Fitting a minibinder to Corynebacterium alkylhydroperoxidase

The binder covers a mostly helical surface on alkylhydroperoxidase from Corynebacterium, formed by the target's opening loop and first helix together with parts of two later helices. It is a 66-residue minibinder that lays two helices across this site. All structures and outcomes here are computed predictions, and real binding may differ.

Target sequence: MSIETSKTFQAAMMAADVASRGLSTRERLIVQITASRINGCTYCIDMHTEEAEDEGIDIAPVDAREELIVRFTEMGTRLADGADDAPIDEALSVLGEEDTANLIAAVAVINAWNRVGRLAGGCSSC

Starting binder: SEKEEEIKEMFEEAFEEAEEMAEEFAEEYAKEYGEEAGEEFLENFKKTMRKEMPKYFKFFKFIFNN

Co-folded model of the target and the binder:
Amino acid sequence: MSIETSKTFQAAMMAADVASRGLSTRERLIVQITASRINGCTYCIDMHTEEAEDEGIDIAPVDAREELIVRFTEMGTRLADGADDAPIDEALSVLGEEDTANLIAAVAVINAWNRVGRLAGGCSSC
Amino acid sequence: SEKEEEIKEMFEEAFEEAEEMAEEFAEEYAKEYGEEAGEEFLENFKKTMRKEMPKYFKFFKFIFNN
């Protein structure tokens, strides 16, 4: 990986990460930890778990909205597993268009970070 | 070390480039929502970037030290 290509890609990833910040800190951490566990990015799991601890946040879902966020994240991370689009329609109904768009962005961005961590970090099971 | 300093310099360049992207995003936002909205957008965007910078740097070091 050339340093120039990696620098530009990292810049775009950081910009996308910030642009995807429409959810509350709690909701974003739920998405980040859920996706990271599924994708097996141990570094990502540890980093976001530490952030949650520092914020005093227990990411266990506490209501139907948060349970939906978990299900949406699972579906959006495991896309090849299913044709079950029920979480998408449910998100539009329960969260509205703006929050659903924010959820989509958060899911997409953390999945990209998970792949960078797994592939570039040099340890798939760490 | 010399490698750690090189990684830090690469990160600082990448972070600066991300801030330039934020400026471009704010210009497009201002075209749609007005100059004041664009300025507020940029201020909030950069504030978030600066808050997250230690995590971005730690992750950057993780992937580039391998």

Each step edits the current lead, initially the starting binder, and is compared with it. Edited residues belong to the binder, and the partners they touch belong to the target.

1. Lys3 has no steady partner, while Phe62, in the binder's second helix, rests on Tyr43, Gly117 and Gly121. How are K3R and F62H expected to affect binding? It likely improves, and both edits are carried forward. Arg3 forms a salt bridge with Glu4, His62 keeps only Tyr43, and binder Phe60 gains Met14 and Trp113. Either the charge pair or the altered packing could be responsible.

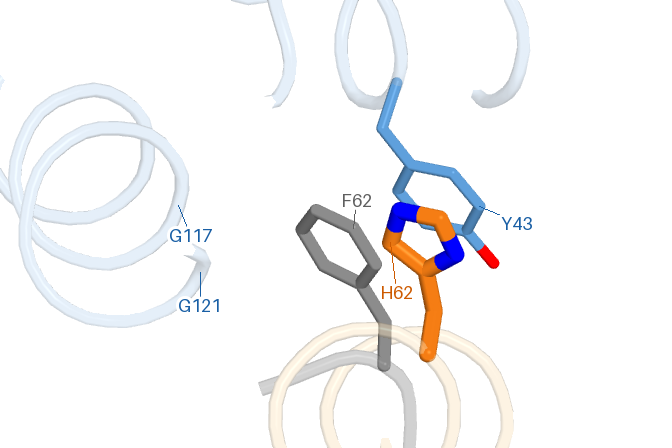
F62H beside target Tyr43, Gly117 and Gly121, with the old side chain gray, the new one orange and target residues blue. The close-ups each come from a single predicted structure, whose polar contacts are dashed; the description keeps to bonds found in a majority of the models.

2. Met10 touches Glu4, Phe15 touches Met14, and Phe60 lies against Gln10, Met14 and Trp113. What do M10L, F15W and F60L do to predicted affinity? They reduce it sharply. Leu10 shifts to Lys7 and Trp15 keeps Met14, but Leu60 retains only Gln10. Leucine may be too small to span the ring's hydrophobic partners.

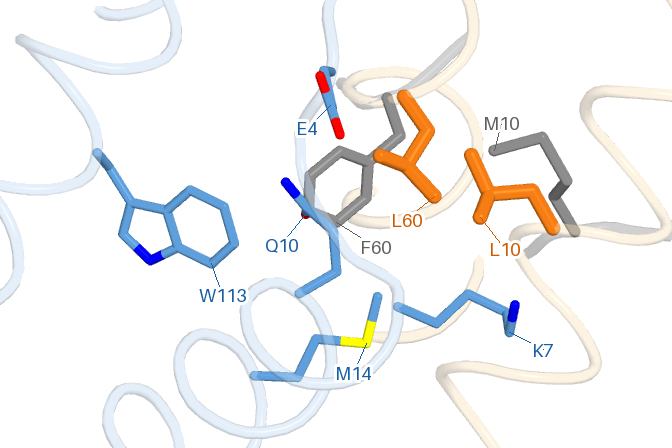
F60L and M10L with target Glu4, Lys7, Gln10, Met14 and Trp113.

3. Phe15 meets Met14, Glu17 hydrogen-bonds to Thr8 and touches Ala11, and Glu52 pairs with Arg21. Would F15I, E17P and E52A make predicted binding worse or better? Worse. Ile15 loses its partner, Pro17 only grazes Ala11, and Ala52 gives up the salt bridge. Proline also lacks the backbone hydrogen that a helix needs, so there are several suspects.

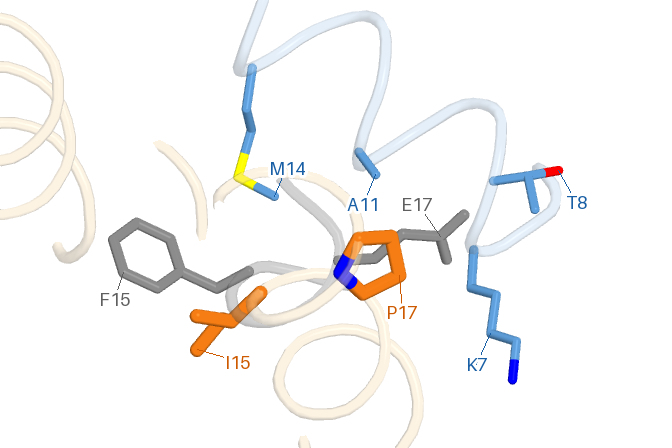
E17P and F15I with target Lys7, Thr8, Ala11 and Met14.

4. Phe11 leans on Met14, and Glu52 sits between positive Arg21 and negative Glu51. Might a variant with F11I and E52L be expected to bind more poorly? Yes, much more poorly. Ile11 and Leu52 still touch Met14 and Arg21 respectively, but the salt bridge is gone. Escaping Glu51's repulsion apparently cannot offset losing that pairing, the ring at position 11, or both.

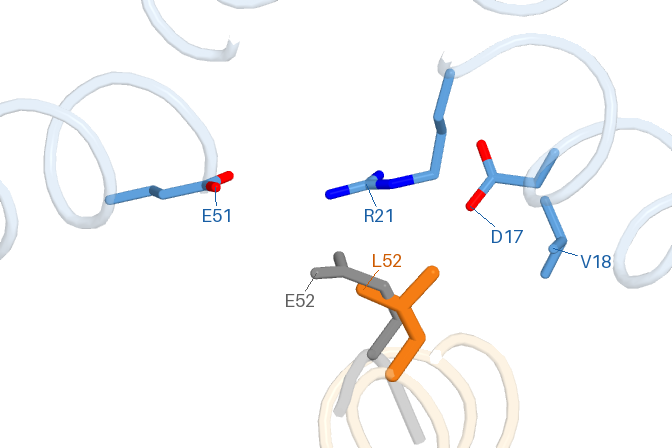
E52L with target Asp17, Val18, Arg21 and Glu51.

5. Phe60 spans Gln10, Met14 and Trp113, while the terminal Asn66 brushes Met1 and Ser2. What binding outcome is expected from F60L and N66D? It is likely to be greatly impaired. Asp66 gains a hydrogen bond to Ser2, but Leu60 again reaches only Gln10. The parallel with step 2 points toward the missing ring.

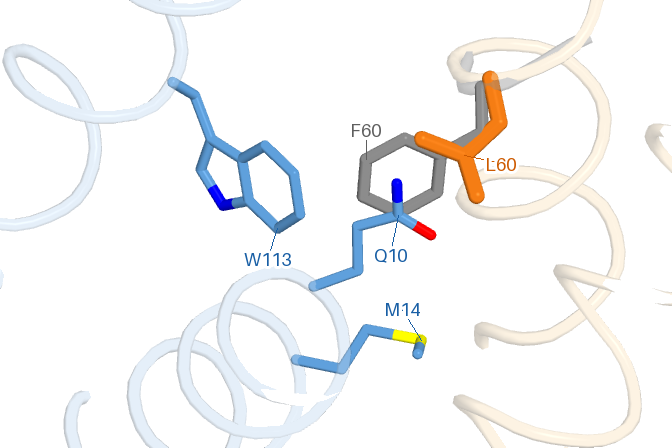
F60L with target Gln10, Met14 and Trp113.

6. Glu17 bonds to Thr8, and Phe59 nestles among Tyr43, Met47, Trp113, Val116 and Gly117. What do E17R and F59W do to modelled affinity? They lower it greatly. Arg17 only skims Thr8 and Ala11, and Trp59 trades Met47 for Cys44. Binder Tyr56 loses Trp113 and binder Phe60 loses Met14, suggesting that the larger ring may unseat its neighbours.

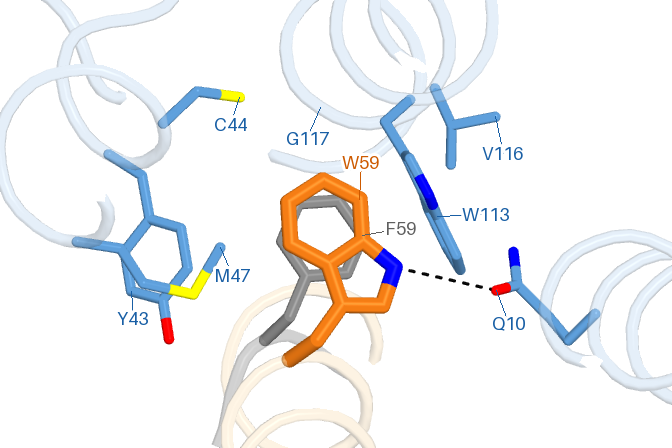
F59W with target Tyr43, Cys44, Met47, Trp113, Val116 and Gly117.

7. Phe11 touches Met14, Lys58 makes a backbone hydrogen bond to Tyr43, and Phe59 occupies the pocket beside Trp113. Would F11L, K58R and F59L help or hurt predicted binding? They hurt it badly. The binder has no reliable modelled placement, so contacts cannot explain the result, though removing two aromatic rings is a plausible cause.

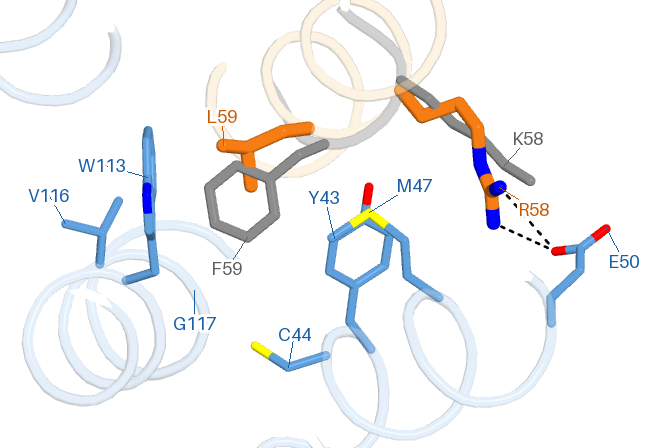
F59L and K58R with target Tyr43, Met47, Glu50 and Trp113.

8. Met21 covers Ala11, Ala12 and Ala15, His62 meets Tyr43, and Phe64 touches Ile3, Glu4 and Gln10. Might M21L, H62I and F64S be expected to weaken binding? Yes, weaker binding is predicted. Ile62 keeps Tyr43, but Leu21 holds only Ala15 and little Ser64 hardly reaches Glu4. Binder Lys58 also loses its hydrogen bond. Thinner coverage at both sites may contribute.

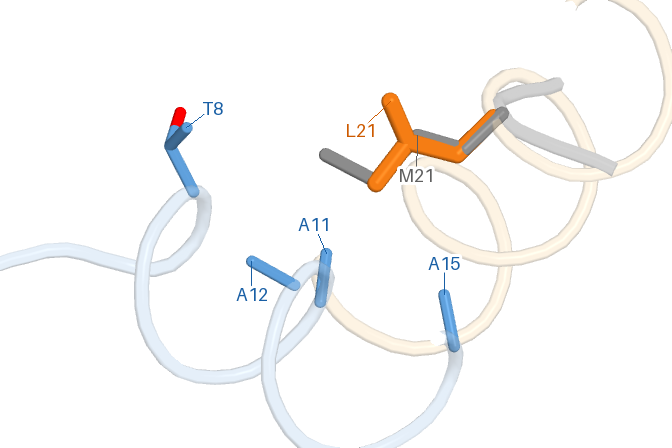
M21L with target Thr8, Ala11, Ala12 and Ala15.

9. Glu52 pairs with Arg21, and Asn66 lightly touches the target's first two residues. How is binding expected to fare with E52D and N66L? It is likely impaired. Leu66 finds no steady partner. Asp52 keeps the salt bridge but lies near Asp17 as well as Glu51, so the shorter acid may suffer more repulsion. Binder Phe60 also loses Met14 and Trp113.

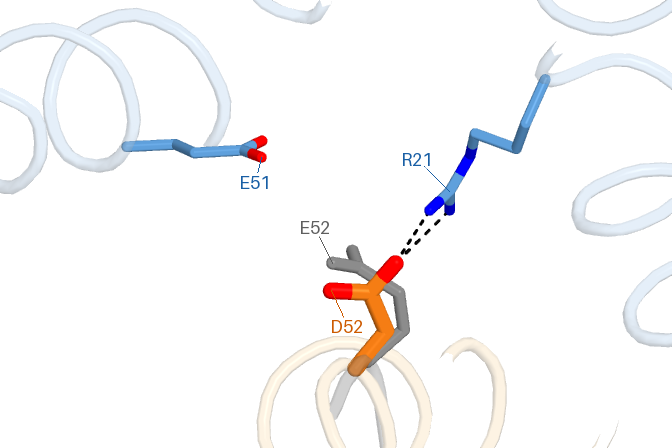
E52D with target Arg21 and Glu51.

10. In the binder's first helix, Ala14 touches Lys7, and Glu17 meets Thr8 and Ala11. What do A14V and E17K do to predicted affinity? They reduce it. Val14 adds Gln10, Ala11 and Met14, but Lys17 loses Thr8, and binder Arg3, Met10 and Phe15 lose their partners. The extra bulk may shift the helix, or a positive charge may sit poorly near target Lys7.

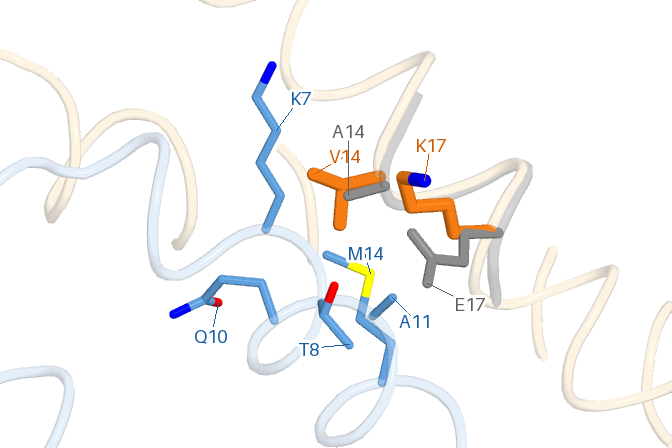
A14V and E17K with target Lys7, Thr8, Gln10, Ala11 and Met14.

11. Arg3 pairs with Glu4, Glu13 pairs with Lys7, and Phe60 covers Gln10, Met14 and Trp113. Would R3H, E13D and F60D make modelled binding worse or better? Far worse. Both salt bridges vanish, and Asp60 scarcely reaches Gln10. A short, charged side chain seems ill suited to that hydrophobic patch, although the lost bridges may share the blame.

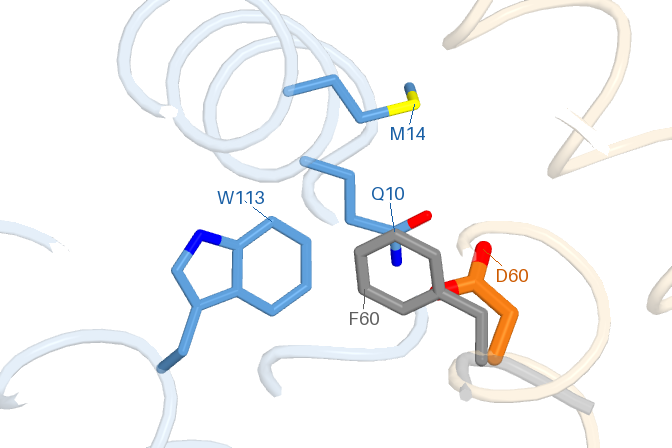
F60D with target Gln10, Met14 and Trp113.

12. Glu17 bonds to Thr8 and touches Ala11, Glu24 has no steady partner, and Phe25 grazes Ala15. Might E17M, E24K and F25M be expected to give poorer binding? No, it should be better, and this variant becomes the current lead. Met17 lies along Lys7 and Thr8, binder Met10 gains Lys7, and positions 24 and 25 remain peripheral. Methionine may suit the carbon-rich stem of Lys7, though its effect is not isolated.

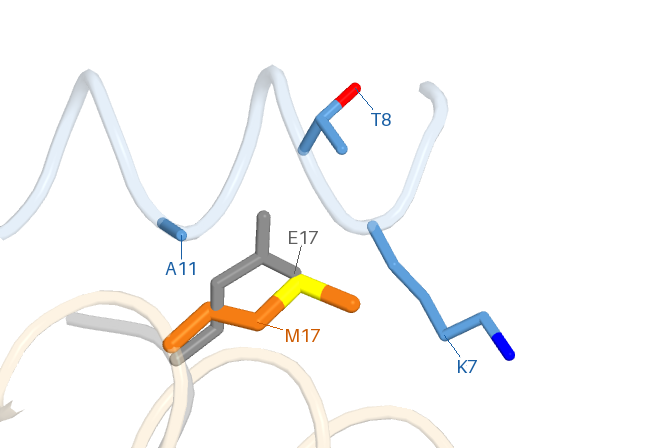
E17M with target Lys7, Thr8 and Ala11.

13. Phe59 contacts Tyr43, Trp113, Val116 and Gly117, while Phe64 touches Glu4 and Gln10 and makes a backbone hydrogen bond to Ser2. What is the expected effect of F59V and F64Y on binding? It is likely to be severely impaired. Tyr64 bonds to Ser6 instead, and Val59 reaches only Met47 and Trp113. Valine probably leaves the pocket underfilled.

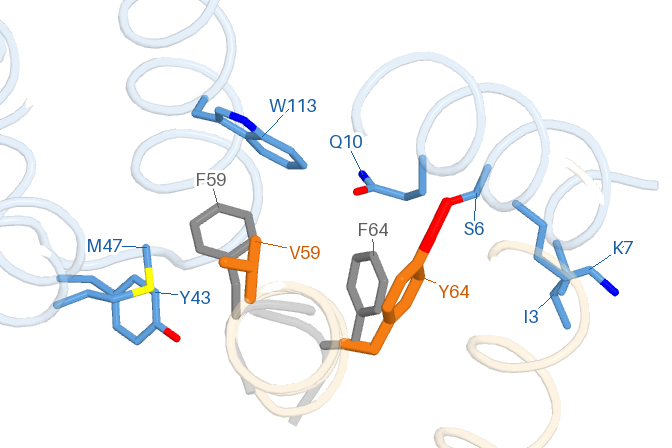
F59V and F64Y with target Ser6, Gln10, Tyr43, Met47 and Trp113.

14. Ala18 sits against Ala11 and Met14, and Phe59 is in its pocket. What do A18M and F59M do to predicted affinity? They cut it steeply. Met59 loses Val116 and Gly117. Met18 adds Ala15, but binder Phe11 and Phe15 both leave target Met14. A flexible chain may replace the ring poorly, and bulk at position 18 may pry the helices apart.

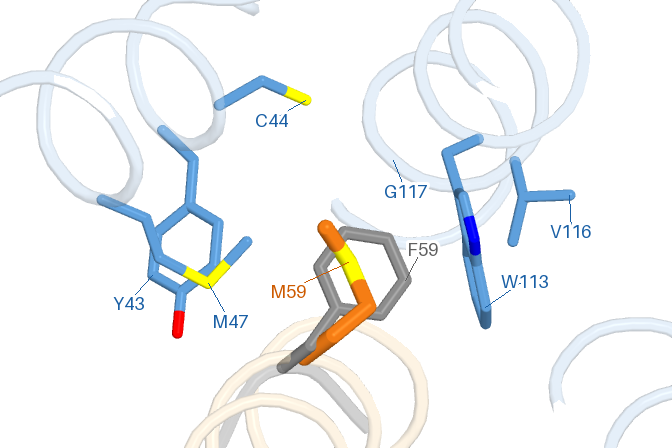
F59M with target Tyr43, Met47, Trp113, Val116 and Gly117.

15. Met21 covers Ala11, Ala12 and Ala15, and Met49, on the binder's other helix, touches Val18. Would M21I and M49L make predicted binding worse or better? Better, and both join the current lead. Ile21 keeps Ala11 and Ala15, whereas leucine in step 8 kept only Ala15. Leu49 adds Met14 to its Val18 contact. These less flexible hydrophobic side chains may fit more snugly, and either could account for the gain.

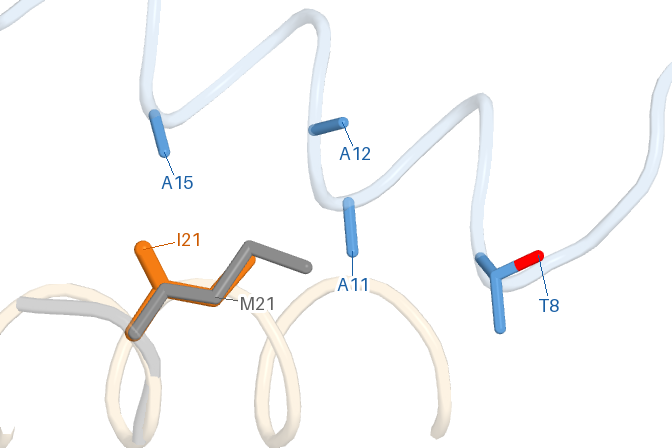
M21I with target Thr8, Ala11, Ala12 and Ala15.

16. Ala18 faces Ala11 and Met14, while Phe45 spreads over Ala15, Val18 and Ala19. Might A18L and F45I be expected to weaken binding? Yes, drastically. No dependable arrangement of the complex emerges, leaving no contacts to interpret. Crowding at position 18 would agree with step 14, but losing the broad Phe45 ring could matter too.

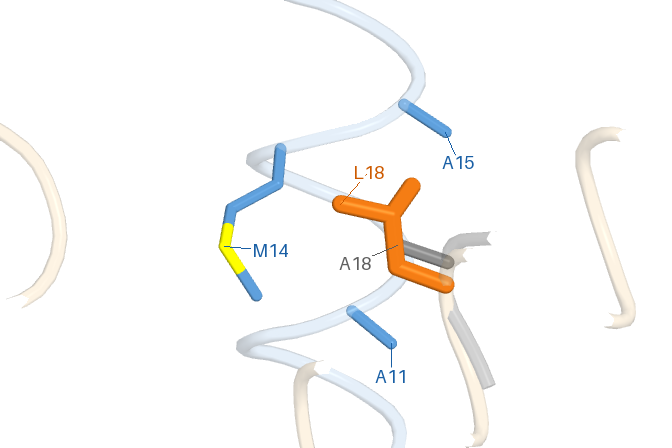
A18L with target Ala11, Met14 and Ala15.

17. Phe11, Phe15 and Phe60 all touch Met14, and Phe60 also meets Gln10 and Trp113. What binding outcome is expected from F11I, F15Y and F60R? It is likely impaired. Ile11 moves to Gln10 and Tyr15 only brushes Met14. Arg60 forms a salt bridge with Glu4 and hydrogen bonds to Thr5 and Gln10, yet these polar links apparently cannot replace the hydrophobic packing.

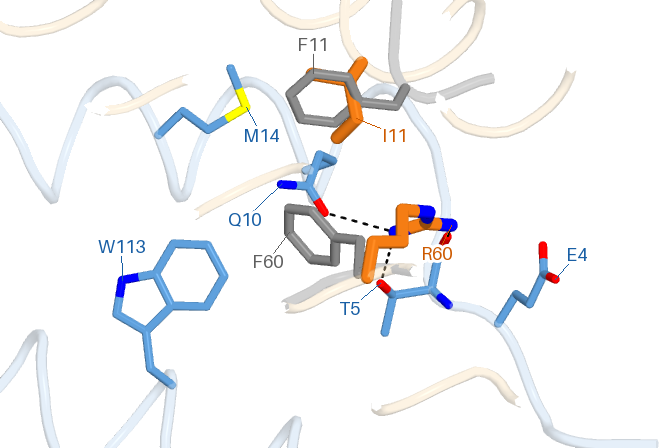
F60R and F11I with target Glu4, Thr5, Gln10, Met14 and Trp113.

The best design is the one from step 15, carrying K3R, E17M, M21I, E24K, F25M, M49L and F62H. It is predicted to bind far better than the starting binder, with a confidently modelled interface.

Final binder: SEREEEIKEMFEEAFEMAEEIAEKMAEEYAKEYGEEAGEEFLENFKKTLRKEMPKYFKFFKHIFNN

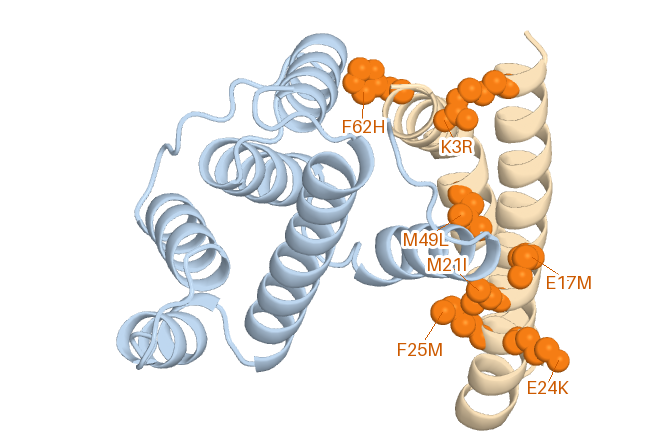
The final complex, with the target pale blue, the binder pale orange and side chains that differ from the start as orange spheres.

Because edits always came in groups, advice on single positions remains inference. The predictions favor an aromatic core: binder Phe59 among target Tyr43, Trp113, Val116 and Gly117, and binder Phe11, Phe15 and Phe60 around target Met14. Every variant replacing one of these rings fared worse. Binder Tyr56, never edited, also meets Met14 and Trp113 and hydrogen-bonds to target Asp17.

Along the target's first helix, the predictions favor alanine at binder positions 14 and 18, with hydrophobic Met17, Ile21, Phe45 and Leu49 around them. At the edges they favor binder Glu13 and Glu52 paired with target Lys7 and Arg21, and they accommodate Arg3 and His62. They argue against resizing the core rings, putting charge at position 60, enlarging the two alanines, placing proline or a positive residue at position 17, and shortening or neutralizing Glu52.